Minibinder design against a Streptococcus TetR/AcrR family regulator

The target was a TetR/AcrR family transcriptional regulator from Streptococcus.

Target sequence: CIFRISTGKKIENITVSELCKKANLSRQAFYNHFDTKEDFVKQTIIIVLDKITTILNQDSSLDNINVIEEMLCFLYQNKRMIQPIAKNFPNIKIIIKKYITEVVENSEISNLKNRLEKFYKLPYDYALDIFSVTIEVIIFNWINNDFKESPKEVAQFIVSAVDIQNASFFELLLAQDFIQHLKESCKIF

Starting binder: MTAEEYANEVGGTTHDILLNENTPKDDVDDALDLFKEFLVAFDNDDKEEMDIILKKLIEIEDRN

All structures and effects described here were computed from models of the binding interface, not measured.

The first mutant combined H15L in binder helix 1 with L39M in helix 2. H15 had rested against target F40, P84, I85 and F89, and L39 against target Q43. The modelled interaction got much stronger, and this became the current lead. L15 nestled among target F40, V41, T44, M81, P84 and I85, while M39 met target Y31. Leucine probably suited that largely hydrophobic patch better than the more polar histidine, although this mutant could not separate the two changes.

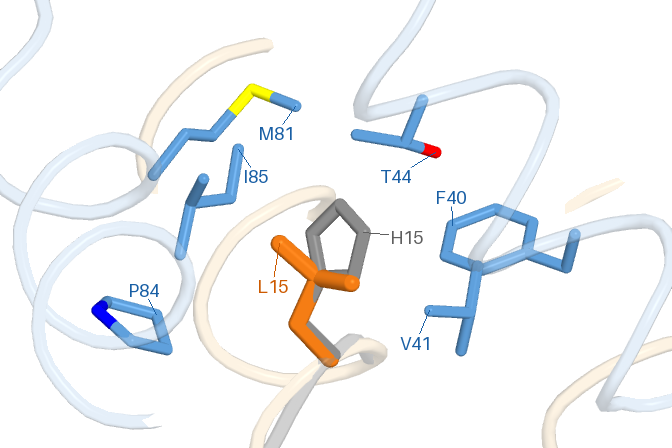
H15L among target F40, V41, T44, M81, P84 and I85, with the old binder overlaid on the new pose (old side chain gray, new one orange, target residues blue). Dashes in these pictures mark polar contacts in a single prediction; the description keeps to bonds found in a majority of the models.

F42M replaced a helix 2 ring that lay against target F189. Computed binding stayed about level, and the change was not kept. The methionine only grazed target R27, while binder M39 picked up target F30. The aromatic contact apparently contributed little, or the new contacts made up for it.

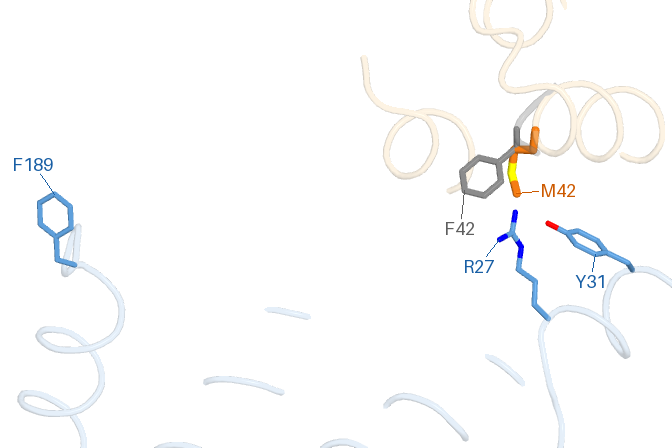
F42M with target R27, Y31 and F189.

In helix 1, L18V shortened a side chain that touched target K37 and F40. It was predicted to improve binding and joined the current lead. Valine held on to K37 but no longer reached F40. A compact residue may have fitted this spot more comfortably, though the contacts alone did not explain the gain.

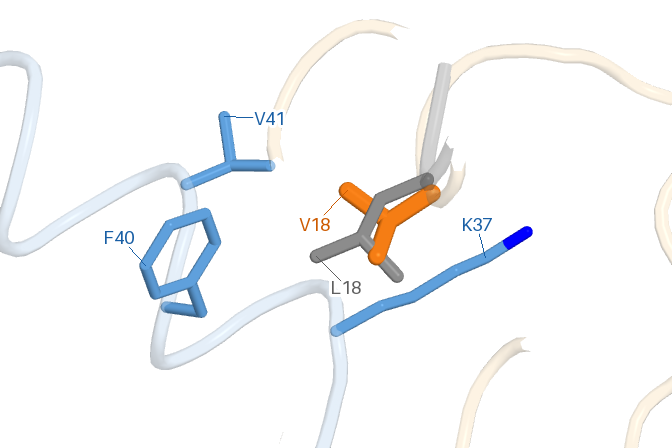
L18V near target K37, F40 and V41, with the old binder overlaid on the new pose.

The next mutant paired G11K in helix 1 with K36W in helix 2. G11 had lain just within reach of target F40 and M81, while K36 had leaned on target F34 and formed a salt bridge with target D35. Computed binding fell sharply, and both changes were dropped. The binder could no longer be placed reliably. Lysine may have crowded the space left by glycine, and tryptophan could not form the salt bridge, but neither change could be singled out.

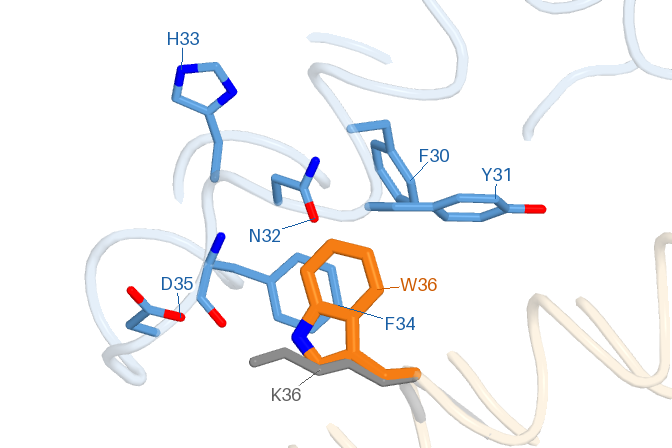
K36W near target F30, Y31, F34 and D35, with the mutant overlaid on the earlier pose.

E4D trimmed one carbon from an acidic helix 1 residue that had no consistent partner on the target in the current lead. The modelled interaction was essentially unchanged, so E4 stayed. Aspartate found no lasting partner either. The salt bridge from binder E9 to target R80 and the contact from binder L15 to target M81 dropped out, at no evident cost.

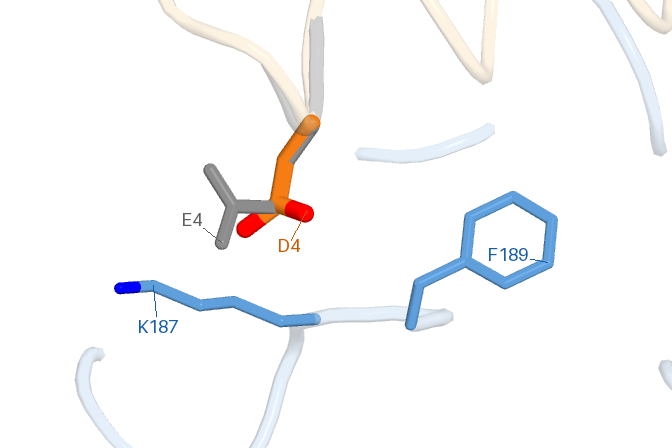
E4D with target K187 and F189, the old binder superimposed on the new pose.

L15I exchanged the helix 1 leucine for its isomer at a site lined by target F40, V41, M81, P84 and I85. This was predicted to destabilize the complex severely, and leucine was retained. No dependable binding arrangement emerged. Since the two residues are equally large and similarly hydrophobic, shape was the likely cause: isoleucine branches next to the backbone and may not have fitted where leucine did.

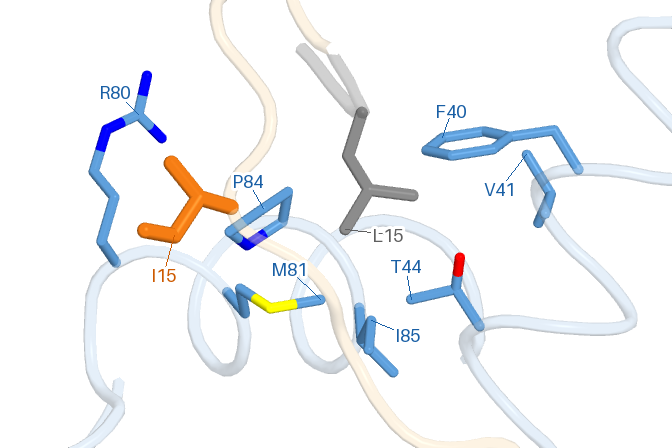
L15I among target F40, V41, M81, P84 and I85, with the mutant placed on the earlier pose.

N8Q lengthened a helix 1 amide that touched target N78 and R80 and hydrogen bonded to the backbone of target M81. Computed binding went up, making this mutant the current lead. Q8 still lay against N78 and R80, but its hydrogen bond now went to N78. Binder L19 also gained target P84, and binder M39 gained target F34, while binder E61 lost a salt bridge to target R80. The extra reach plausibly let the amide bond while both helices settled more snugly.

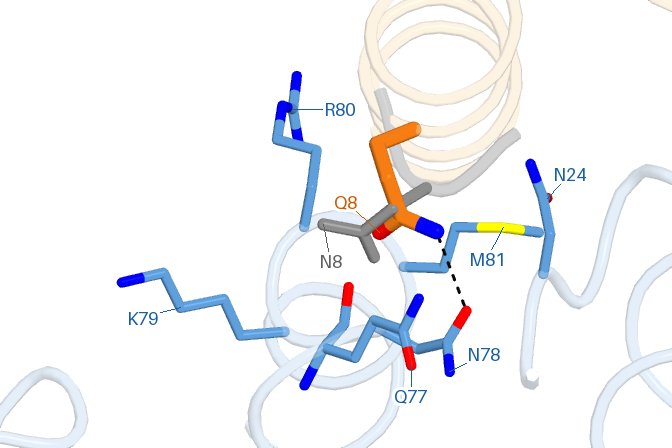
N8Q beside target N24, Q77, N78, K79, R80 and M81.

A7S and L19V were made together in helix 1. A7 had only brushed target N24 and M81, whereas L19 had spread across target V41, P84, I85, N88 and F89. The pair was predicted to impair binding greatly and was discarded. The model gave no trustworthy placement for the binder. Valine may have been too short to cover the leucine's patch, and both new residues favor helices less than those they replaced, so either change could have contributed.

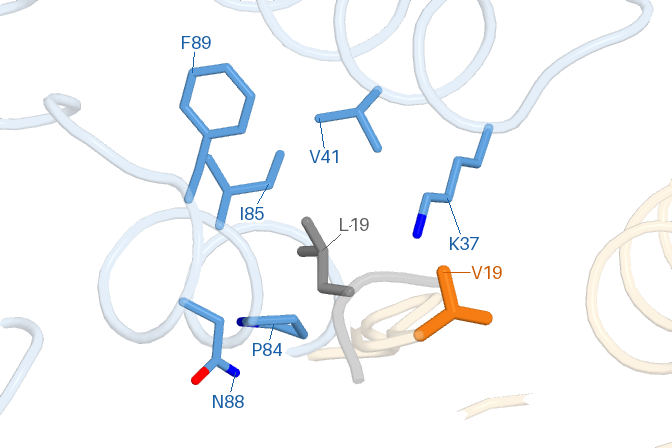
L19V near target V41, P84, I85, N88 and F89, with the mutant overlaid on the earlier pose.

E9K reversed the charge of a helix 1 residue that lay along target R80 and formed a salt bridge with it. The modelled interaction became much weaker, and E9 was kept. Lysine made only glancing contact with R80, and binder Q8 lost its contact with that arginine too. Turning an attraction into a repulsion probably explained the damage, since losing the bridge in the E4D mutant had been tolerated.

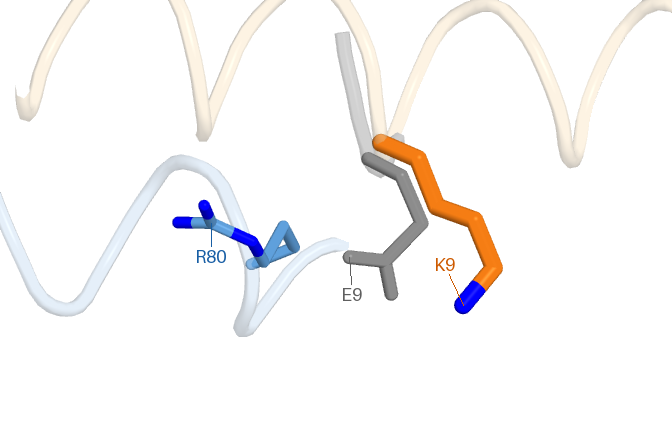
E9K next to target R80.

M39G removed the helix 2 side chain that rested on target Y31 and F34. There was no appreciable change in computed binding, and the current lead kept its methionine. Glycine scarcely reached target F30, and binder K36 lost its salt bridge to target D35. However, binder E4, A7 and Q8 gained polar contacts with target R27, S26 and N24, respectively, which may have compensated. Methionine thus seemed dispensable, hinting that H15L had mattered more in the first mutant.

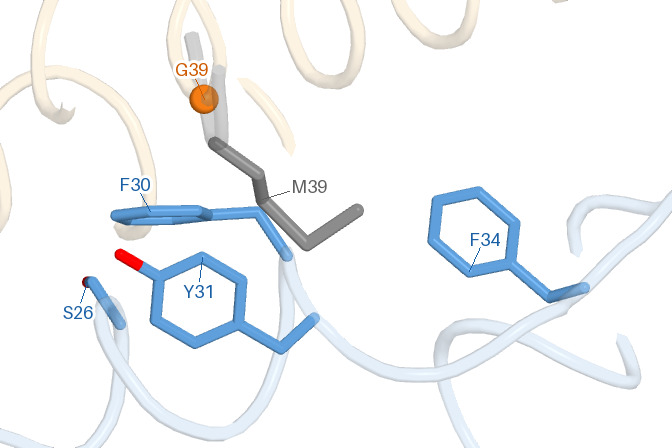
M39G with target S26, F30, Y31 and F34.

V18W put the largest side chain at the helix 1 position where valine touched target K37. Computed binding dropped steeply, so valine remained. The mutant had no well-defined position on the target from which to read contacts. Taken with the earlier gain from leucine to valine, the result suggested that room was limited here.

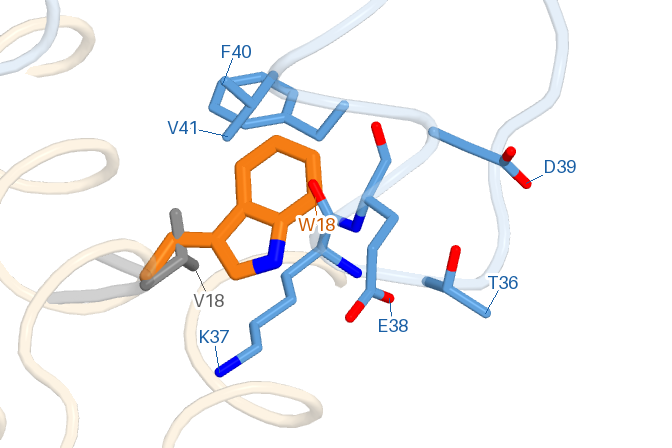
V18W near target T36, K37, E38, F40 and V41, with the mutant superimposed on the earlier pose.

K36V changed the helix 2 lysine that lay against target F34, hydrogen bonded to its backbone and formed a salt bridge with target D35. The change was predicted to destabilize the complex and was not carried forward. The binder moved, leaving V36 in marginal contact with target R27, and binder F35 and M39 both lost target Y31. The lysine's polar bonds, which neither valine nor the earlier tryptophan could fully reproduce, may have helped align helix 2.

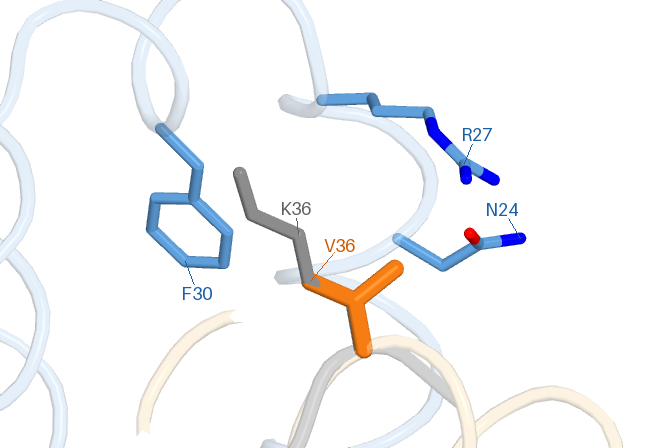
K36V with target N24, R27 and F30, the old binder overlaid on the new pose.

In helix 3, E61K reversed the charge of a residue that by then had no regular contact with the target. The modelled interaction got stronger, and the mutant took over as the current lead. K61 sat near target R80, a like charge that would ordinarily repel it, and binder D16 lost its contact with target P84. These contacts did not account for the improvement.

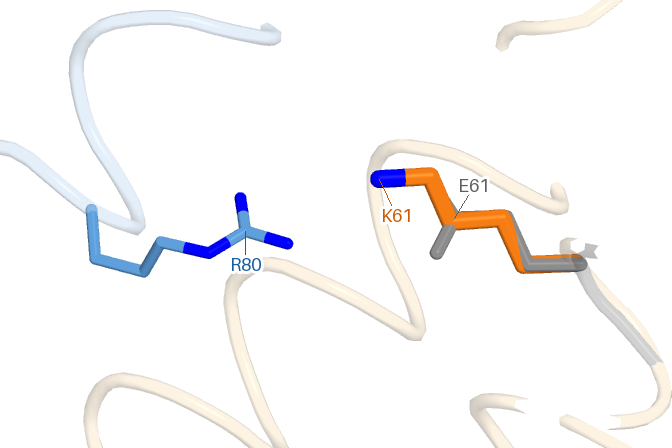
E61K and target R80, with the old binder placed on the new pose.

L15W enlarged the helix 1 residue seated among target F40, M81, P84 and I85. A large loss of binding was predicted, and the change was rejected. Tryptophan touched target F40, V41, T44, M81 and I85, but the binder was displaced: its Q8 let go of target N78, and its E9 no longer lay along target R80. The bulky ring probably fitted only by levering helix 1 off those partners, again pointing to a site selective for shape.

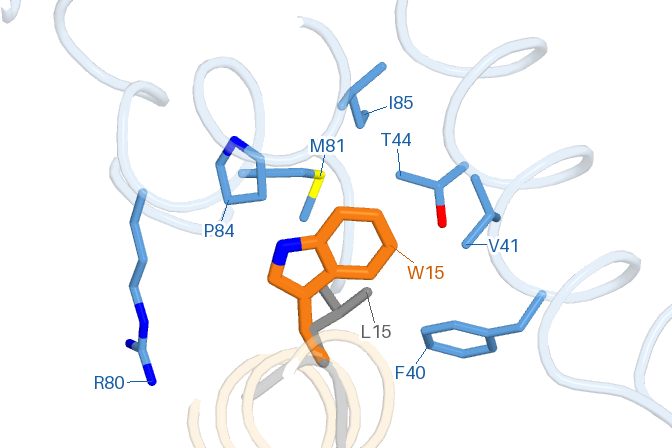
L15W among target F40, V41, T44, M81, P84 and I85, with the old binder overlaid on the new pose.

Two helix 2 changes, F35W and F38E, came together. F35 had sat among target Y31, F34 and F40, while F38 had no persistent target contact. Computed binding went down, and neither change was adopted. In the repositioned complex, W35 kept target F34 and F40 but lost Y31, and binder E38 formed a salt bridge with target R27. A poorer aromatic fit, or loss of support from F38 within the binder, may have outweighed that bridge.

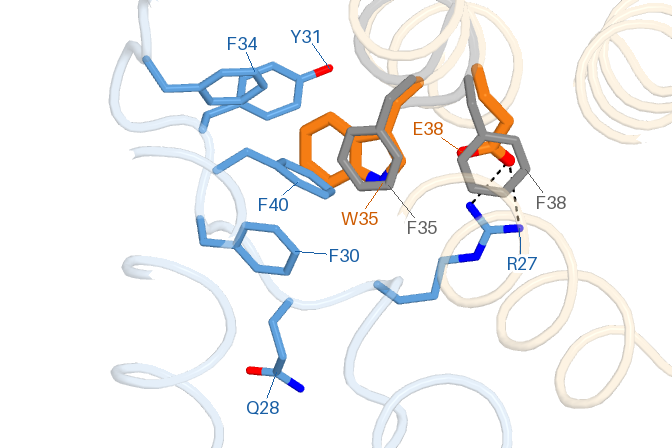
F35W and F38E with target R27, Q28, F30, Y31, F34 and F40.

D43E extended a helix 2 acid that only skimmed target R4. It was predicted to impair binding, leaving the current lead in place. E43 made faint contact with target N24 and R27, and the binder sat differently, with its V28, L32 and F35 losing target K37, F34 and Y31, respectively. Those losses may have been responsible, though it was unclear why so small a change moved the binder.

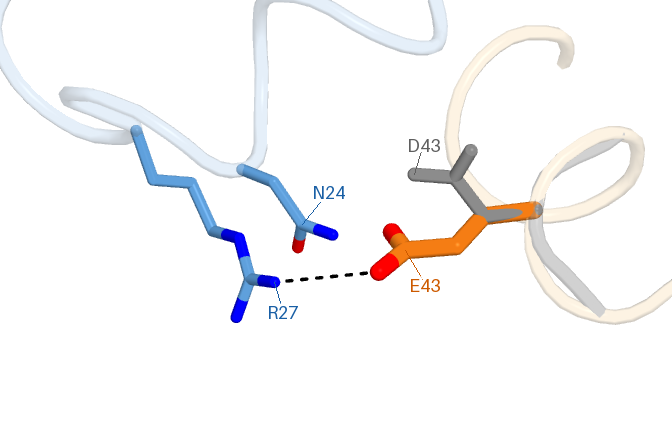
D43E near target N24 and R27, with the old binder superimposed on the new pose.

The best design overall carried N8Q, H15L, L18V, L39M and E61K. Its interface was modelled with confidence, and its computed binding was far stronger than that of the starting binder.

Final binder: MTAEEYAQEVGGTTLDIVLNENTPKDDVDDALDLFKEFMVAFDNDDKEEMDIILKKLIEIKDRN

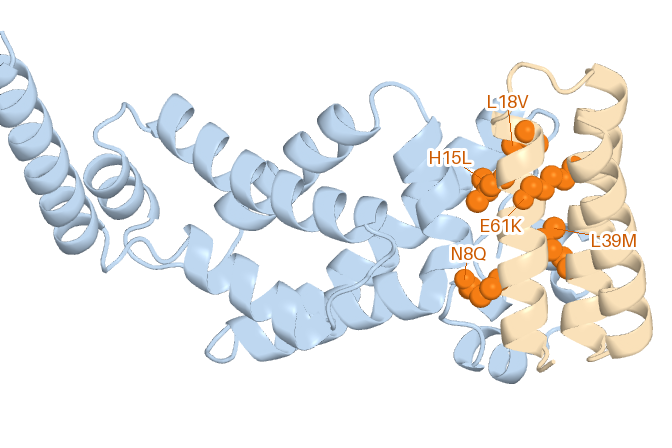
The final complex, with the target pale blue, the binder pale orange and the side chains that differ from the start as orange spheres.

Overall, the predictions favored a binder whose helix 1 covered the hydrophobic surface around target F40, V41, M81, P84 and I85 with closely fitting side chains. That meant leucine at binder position 15, a compact valine at 18 and probably leucine at 19. Alongside these, they favored glutamine at binder position 8 to bond with target N78, and an acid at 9 facing target R80, which binder T13 and D16 also engaged. On helix 2, they favored lysine at 36 beside target F34 and, less certainly, phenylalanine at 35 among target Y31, F34 and F40. Binder positions 4, 39 and 42 tolerated the changes tried, while lysine at 61 and aspartate at 43 were preferred for unclear reasons. The binder changes to avoid were tryptophan at 15 or 18, isoleucine at 15, a positive charge at 9 and loss of the lysine at 36.